# Fitting a minibinder to a bacterial oxidase-family protein

A methionine sits in a loop of otherwise charged residues at one side of this binding site. Elsewhere in the site, strands carry leucines, methionines and threonines, and another loop holds histidines. The target is a bacterial pyridoxamine 5'-phosphate oxidase N-terminal domain-containing protein, possibly just one domain of it.

Target sequence: MLHKMKAFLKEKDMCVLATCLGGKPHCSLMAYVTDDAGEVVYMTTLKDTQKYMNLKENPQVSLLIDNRERMDISRDRTCALTVSGSYFPPMDPQEKKSILSKISQKHSHLAQLVNDPRAEVLCIRIESFLLLEGALDAHFERVS

Starting minibinder, 70 residues long: MENLTFEEIKEEIKEMAKQLIEYAEKNGVDSSLFKAFLETVDEMEEDDAYTVRSYLFRRMEDYGIEFEES

This is the structural model for those sequences.
């Protein structure tokens, strides 16, 4: 099951990021890439955004990835993957640059964002997965 | 290469969303998210606008719709 969840995560490239501060949730659409092991999610944002301000005070996040854009499946057969994790910053400027390059390679339309001097890198350590397949099948895996 | 202004990004989102709505309604695809982006684009933060623009480009590519960048 864990390999299937990681494969779904690696196959997709966009998610909803949920952050929360002071009991107030915030959701945003995010482009992402992963590390090779499927244990870390990488994103980029601008430093003067609500999501970035939330993450600096509360690193707990949830990600939602689904495949509802697929025109060849009915809605009751779509999959939704919930990822729970914790934000951490890149270790140094070289890691930040490497992650931004990886994002730009996967997301050909984000070059301007990736090169913005206000760009910050978000690293998210995955803690758990919940996969819903259709209406009735739920699978949970904790990642240590 | 010349960067788009935030206002130019929002105008591209509007144009892409309109084309995707037309395609979706003609082809029986759900258009609700494209309509939501069109209705909210003027209230987007700049970061969200980059991501929504990229998302819409990917959908246009998936559907074989050509869009000329500014």
């Amino acid at each position: 099951m864990l390999h299937k969840m990681k494969a779904f995560l690696k196959e997709k490239d966009m998610c909803v990021l949920a952050t929360c501060l002071g009991g107030k949730p915030h959701c945003s659409l995010m482009a992402y890439v992963t590390d090779d092991a499927g244990e870390v999610v990488y994103m980029t944002t601008l430093k003067d955004t609500q999501k970035y301000m939330n993450l600096k005070e509360n690193p707990q996040v949830s990600l939602l990835i689904d495949n509802r854009e697929r025109m060849d499946i009915s809605r009751d057969r779509t999959c939704a993957l919930t990822v729970s994790g914790s934000y951490f910053p890149p270790m140094d400027p070289q890691e930040k640059k490497s992650i931004l390059s990886k994002i730009s390679q996967k997301h050909s339309h984000l070059a301007q964002l990736v090169n913005d001097p206000r760009a910050e890198v978000l690293c998210i350590r995955i803690e758990s997965f919940l996969l819903l397949e259709g209406a009735l099948d739920a699978h949970f895996e904790r990642v240590s | 290469m010349e960067n788009l202004t935030f206002e130019e990004i929002k105008e591209e989102i509007k144009e892409m969303a309109k084309q995707l709505i037309e395609y979706a309604e003609k082809n029986g695809v759900d258009s609700s998210l494209f309509k939501a982006f069109l209705e909210t684009v003027d209230e987007m933060e700049e970061d969200d606008a980059y991501t929504v623009r990229s998302y819409l480009f990917r959908r246009m590519e998936d559907y074989g719709i050509e869009f000329e960048e500014s």

All structures and shifts in binding described here come from computation, not experiment.

At the start, the binder meets the target mainly through helix 3. Binder Asp47 lies against target Thr45, Leu46 and Thr49 and pairs with Lys51. Binder Thr51 and Tyr55 cover the hydrophobic strand residues, while binder Phe57 and Arg58 reach target His109 and Asp13, respectively. Each design is built from the running best and compared with it.

## E45N/F57E

What happens when binder Glu45, in a loop, becomes asparagine and Phe57, in helix 3, becomes glutamate?

The modelled interaction gets much weaker, and the starting design stays. Phe57 rests against target His109, whereas Glu45 only grazes target Thr49 and Gln50. The altered binder cannot be placed reliably, so its contacts are unknown. Trading a hydrophobic ring for a charge is a plausible cause, though the two changes are not tested separately.

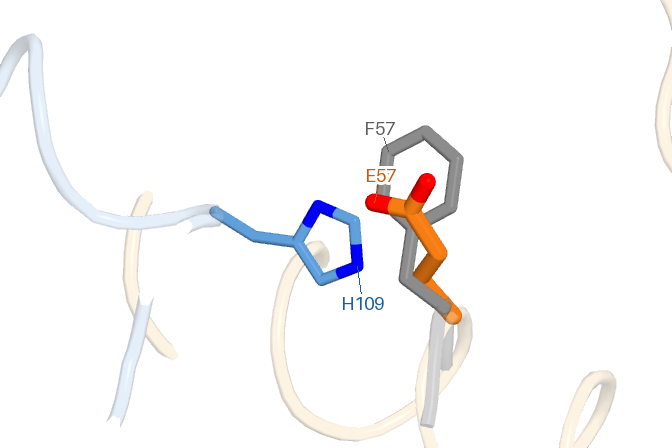
F57E beside target His109, with the old side chain in gray, the new one in orange and the target in blue. These views use one predicted model apiece and draw its polar contacts as dashes; the discussion ignores those that don't recur across predictions.

## V52T/Y55A

How does the binder fare with threonine for Val52 and alanine for Tyr55, both in helix 3?

Its modelled interaction weakens, so neither change is kept. Tyr55 covers target Met14 and Leu29, while Val52 hardly reaches that leucine. No dependable binding arrangement emerges afterward. Alanine is probably too small to cover this hydrophobic patch, although the polar threonine may also contribute.

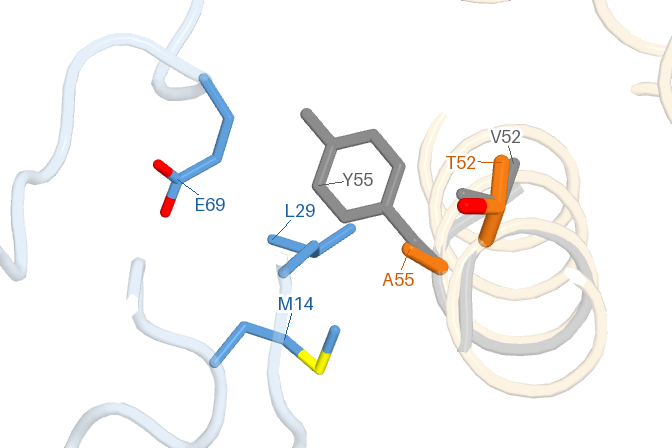
Y55A and V52T with target Met14, Leu29 and Glu69.

## L33R/E46L

Binder Leu33 in helix 2 becomes arginine, and Glu46 in helix 3 becomes leucine. What follows?

The modelled interaction gets stronger, making this the running best. Leu33 has no lasting contact, but Arg33 forms a salt bridge with target Glu69, despite lying near the like charge of target Arg68. Binder Leu46 keeps the glutamate's packing against target Leu46, giving up a salt bridge to target Arg118 and removing a negative charge near target Asp116.

Elsewhere, binder Phe37 gains contact with target Leu29, binder Ser54 with target His109, and binder Tyr63 with the backbone of target Glu69. The new charge pair, the leucine-to-leucine packing or both could account for the gain.

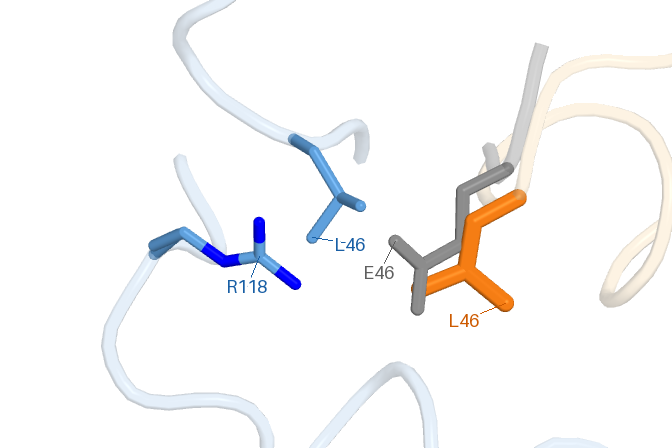
Binder change E46L with target Leu46 and Arg118.

## S54D/Y63L

What do aspartate for Ser54 and leucine for Tyr63 do in the binder's helix 3?

They make the modelled interaction far weaker and are dropped. Ser54 sits against target His109 and Leu110. Aspartate keeps these contacts and adds a hydrogen bond to target His107, but partly burying a charge may cost more than that bond repays. Leu63 still touches target Met71 but loses the tyrosine's bond to the backbone of target Glu69, and binder Phe37 leaves target Leu29.

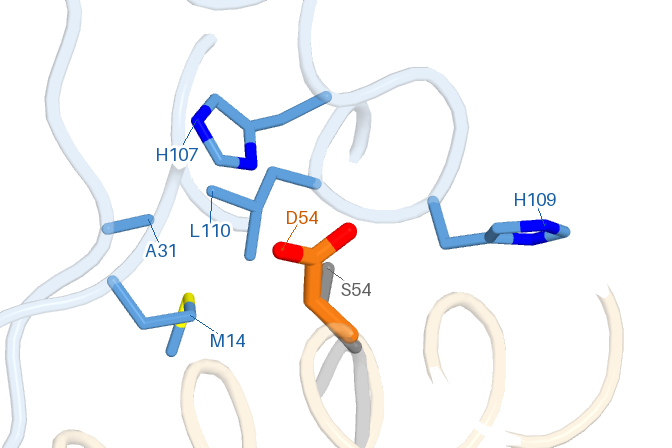
S54D among target Met14, Ala31, His107, His109 and Leu110.

## L4R/R58N

Suppose binder Leu4, in the opening loop, becomes arginine and Arg58, in helix 3, becomes asparagine. What is the result?

The modelled interaction is about the same, and the running best stands. Position 4 bonds to target Gln112 through its backbone, which either residue can supply. Asn58 replaces the salt bridge to target Asp13 with a hydrogen bond, suggesting that a neutral polar partner can serve here.

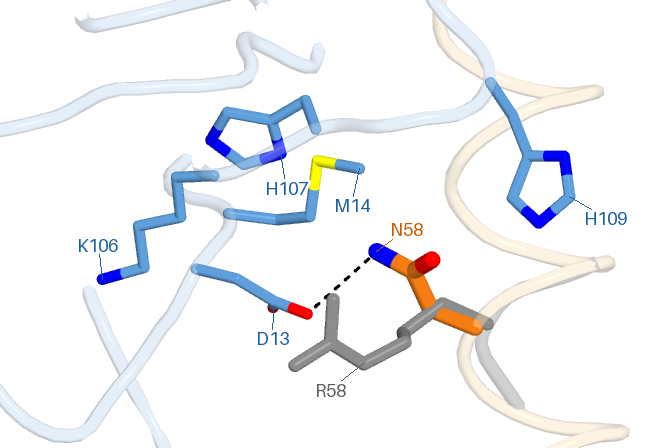
R58N with target Asp13, Met14, Lys106, His107 and His109.

## R33F/Y63L

What comes of pairing phenylalanine at binder position 33 with leucine at 63?

A weaker modelled interaction results, and the design is set aside. Phe33 loses the arginine's salt bridge to target Glu69 and finds no steady partner. Leu63 again stays on target Met71 but has no hydroxyl to offer the backbone of target Glu69. Loosening these polar links may matter, though the contacts do not show which change is responsible.

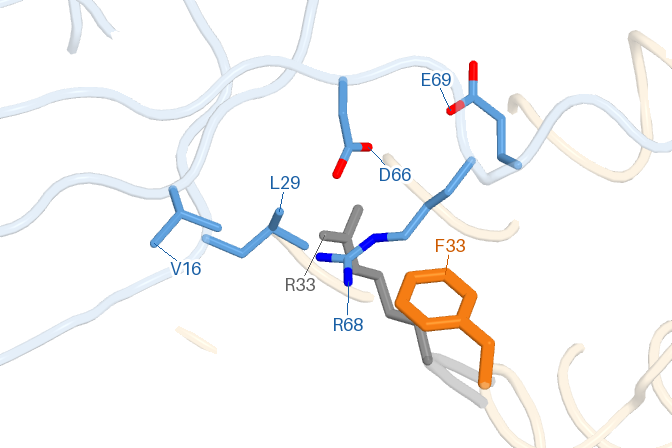
R33F with target Val16, Leu29, Asp66, Arg68 and Glu69.

## N3L/T51Y

How does the binder respond to leucine for loop residue Asn3 and tyrosine for Thr51 in helix 3?

The modelled interaction gets weaker, so the running best is retained. Position 3 touches target Gln112 either way. Thr51 lies on target Leu29 and Met30; tyrosine also reaches target Ala31, Leu110 and Leu113 and bonds to the backbone of Thr44. The added contacts do not explain the loss. The large ring may crowd the helix, which would fit binder Ser54 losing touch with target His109.

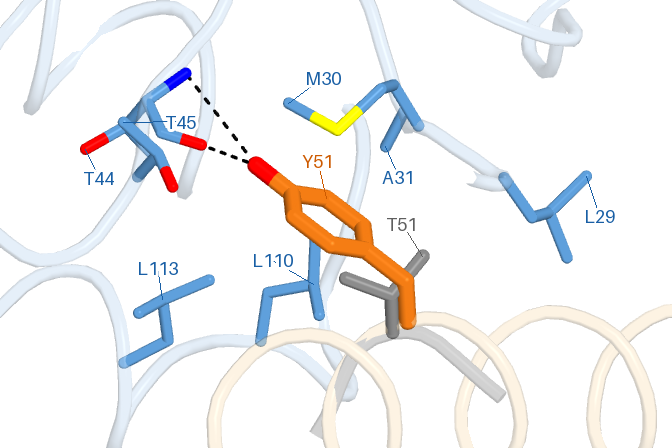
T51Y among target Leu29, Met30, Ala31, Thr44, Leu110 and Leu113.

## R33Q/F57L

What if binder Arg33 becomes glutamine and Phe57 becomes leucine?

The modelled interaction holds roughly steady, and the changes are not carried forward. Leu57 takes over the contact with target His109, so an aromatic ring seems unnecessary. Gln33 only brushes target Arg68. Both the salt bridge to target Glu69 and binder Tyr63's bond to that residue's backbone disappear, so losing those links is unlikely to be the whole explanation for R33F/Y63L.

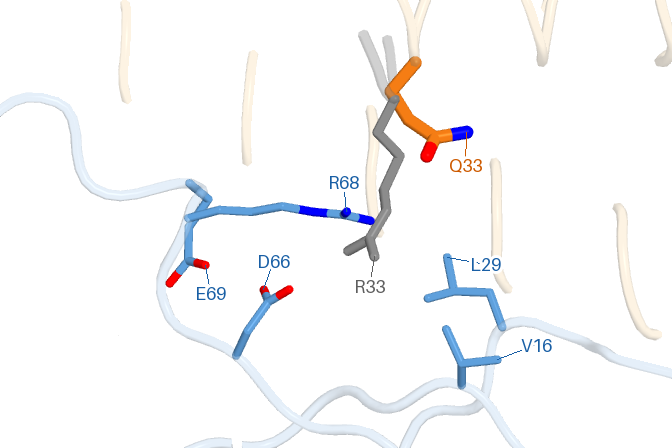
R33Q with target Val16, Leu29, Asp66, Arg68 and Glu69.

## D47V/Y55K

Valine replaces Asp47 and lysine replaces Tyr55 in the binder's helix 3. How does this design compare?

Its modelled interaction is much weaker, and it is discarded. Asp47 hydrogen-bonds to target Thr45 and the backbone of target Leu46, and pairs with target Lys51. A valine side chain can do none of this. Tyr55 covers target Met14 and Leu29, where lysine would bring a charge to hydrophobic surface. Either change could be damaging, and the binder's new position is too uncertain to interpret.

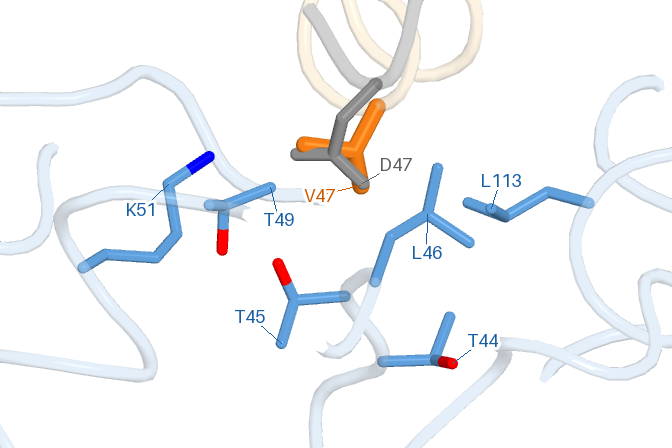
D47V with target Thr44, Thr45, Leu46, Thr49, Lys51 and Leu113.

## V29Y/R58K

What is the effect of tyrosine for binder Val29, in a loop, together with lysine for Arg58?

The modelled interaction strengthens, and this design becomes the running best. Valine touches target Met71, while the larger Tyr29 also reaches target Asp72. Lys58 preserves the salt bridge to target Asp13 and now lies against that residue and target Met14.

Binder Phe34 and Tyr63 also gain contacts around target Arg70 and Met71, while some others, including binder Phe37's, are lost. Broader coverage of this loop and a closer fit at position 58 are both plausible contributors.

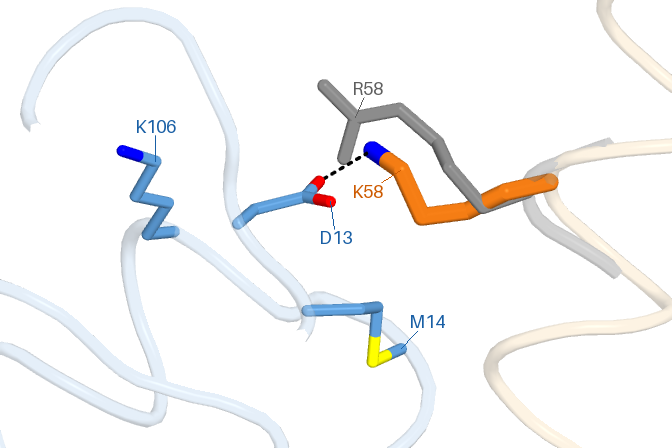
R58K beside target Asp13, Met14 and Lys106.

## F57I/E68K

Where do isoleucine for Phe57 and lysine for Glu68, in the binder's tail, leave the design?

There is little difference in the modelled interaction, so the running best remains. Ile57 keeps the contact with target His109, as leucine does, again suggesting that hydrophobic bulk is enough. Binder position 68 has no regular partner with either charge.

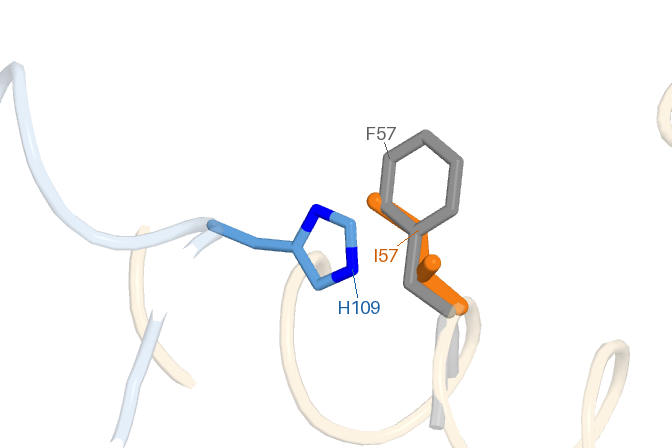
F57I next to target His109.

## E45L/K58R

What happens if binder Glu45 becomes leucine and Lys58 returns to arginine?

This pair weakens the modelled interaction and is not kept. Neither residue at 45 makes steady contact. Arg58 retains the salt bridge to target Asp13 and bonds to the backbone of target Lys106, but loses lysine's close fit against Asp13 and Met14. Binder Tyr63 also loses links to target Arg70 and Asp72. This fits a preference for lysine, although an indirect effect of Leu45 remains possible.

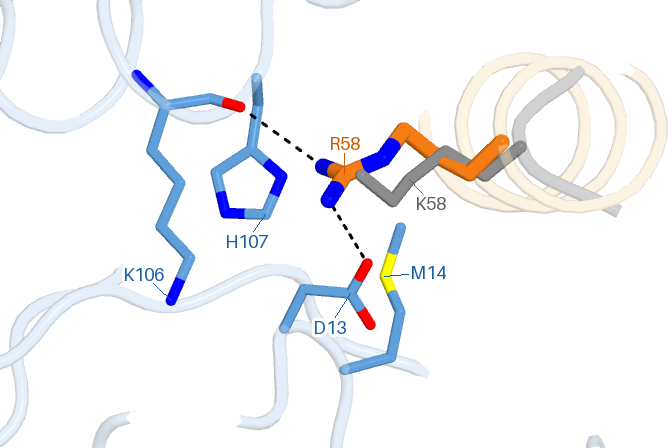
K58R with target Asp13, Met14, Lys106 and His107.

## L46K/D62S

How do lysine for binder Leu46 and serine for Asp62, at opposite ends of helix 3, work out?

The modelled interaction comes out weaker, leaving the running best in place. Lys46 loses the packing against target Leu46, and its charge may be unwelcome near target Arg118. Asp62 only skims target Arg70, and serine has no stable contact. The lost hydrophobic contact seems the likelier cause, particularly as neighboring binder Asp47 also loses its bond to the backbone of target Leu46.

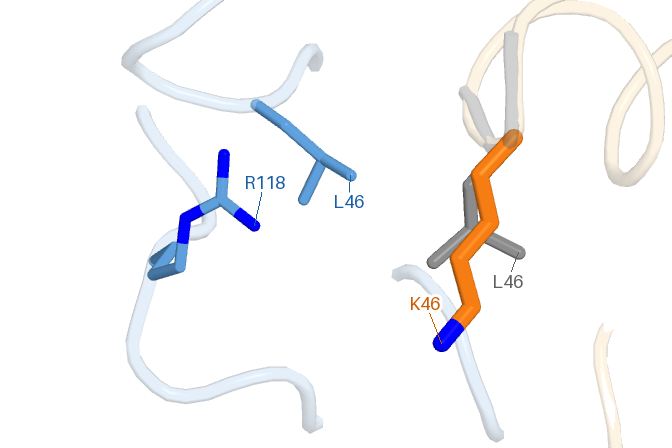
Binder change L46K with target Leu46 and Arg118.

## Y55F/E69S

Binder Tyr55 becomes phenylalanine, and binder Glu69, in the tail, becomes serine. What does that do?

The modelled interaction is essentially unchanged, and neither change is adopted. Like tyrosine, Phe55 lies against target Met14, Leu29 and Glu69, suggesting that the ring matters more than the hydroxyl. The tail loses only a glancing contact with target His109.

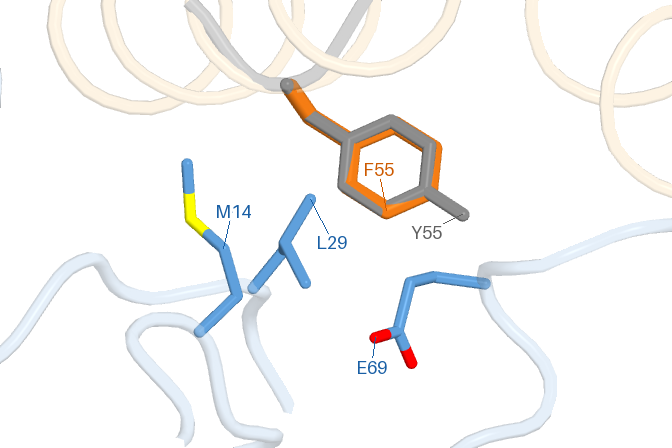
Y55F with target Met14, Leu29 and Glu69.

## M1S/M60L

What follows from serine for Met1, at the binder's tip, and leucine for Met60, in helix 3?

The modelled interaction gets stronger, and both changes enter the running best. Neither position has a steady target contact before or after, so the interface offers no explanation. An effect on the binder's own fold is possible but unproven.

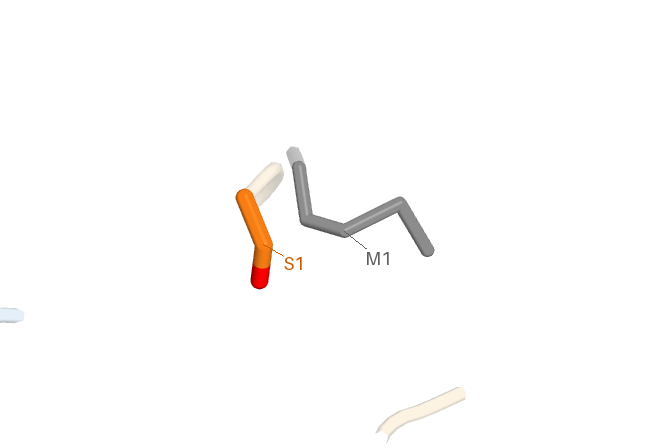
M1S, with no target residue near enough to be drawn.

## D30Y/D48E

How does the binder do with tyrosine for loop residue Asp30 and glutamate for Asp48 in helix 3?

It has a weaker modelled interaction, so both aspartates stay. Asp30 scarcely meets target Met71, whereas Tyr30 forms a backbone-to-backbone hydrogen bond with it. Glu48, however, loses the salt bridge to target Lys51, and binder Asp62 loses its own to target Arg70. Glutamate has the same charge as aspartate, so its extra length may spoil the pairing.

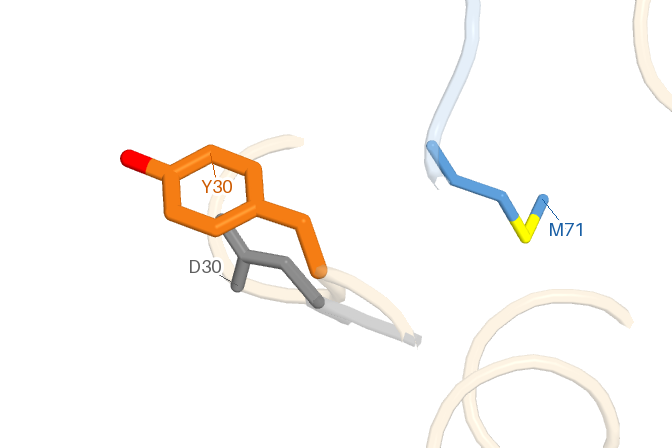
D30Y beside target Met71.

## D30I/Y63I

What happens with isoleucine in place of both binder Asp30 and Tyr63?

The modelled interaction stays about level, and the running best is kept. Ile30 gives up the aspartate's faint contact with target Met71. Ile63 still rests on that methionine but loses the tyrosine's hydrogen bonds and its contact with target Arg70. The salt bridge from binder Asp62 to target Arg70 goes too, so these links appear dispensable here.

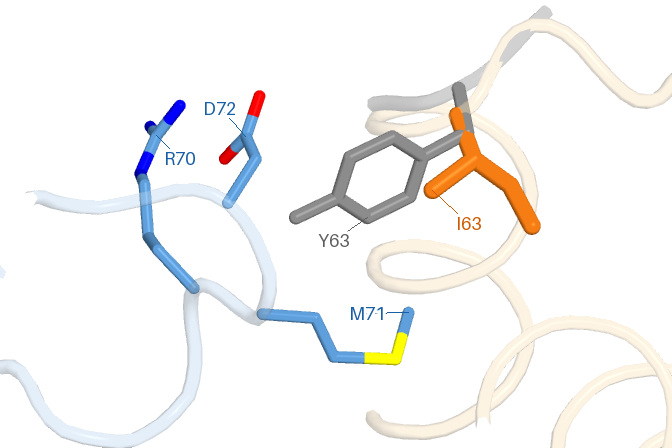
Y63I with target Arg70, Met71 and Asp72.

## L33R/E46L/V29Y/R58K/M1S/M60L

The best design overall carries these six changes, and its modelled interaction is much stronger than the starting design's, with a confidently predicted interface.

Final sequence: SENLTFEEIKEEIKEMAKQLIEYAEKNGYDSSRFKAFLETVDEMELDDAYTVRSYLFKRLEDYGIEFEES

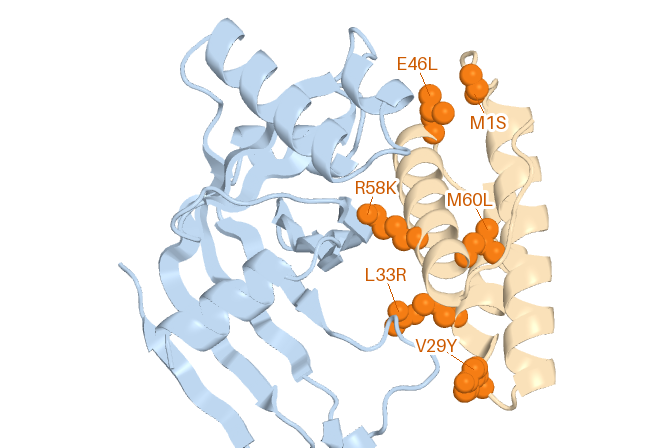
The final complex, with the target in pale blue, the binder in pale orange and side chains that differ from the start as orange spheres.

## What this target wants from a binder

The predictions favor an interface carried by helix 3, though paired changes make each position's role an inference. At one end, they favor aspartates at binder positions 47 and 48 facing target Lys51, and leucine at 46 against target Leu46. In the middle, they favor small, neutral residues at 51 and 54, an aromatic ring at 55 over target Met14 and Leu29, and phenylalanine, leucine or isoleucine at 57 against target His109.

Lysine at binder position 58 looks the best partner for target Asp13. Target Met71 is covered by binder Tyr29 and by tyrosine or isoleucine at 63, while binder position 33 accepts arginine or glutamine.

Designs with weaker predicted binding suggest what to avoid in the binder: negative charge at 54 or 57, lysine at 46 or 55, alanine at 55, valine at 47, glutamate at 48, a bulky ring at 33 or 51, and leucine at 63. Extra contacts alone do not ensure a stronger modelled interaction.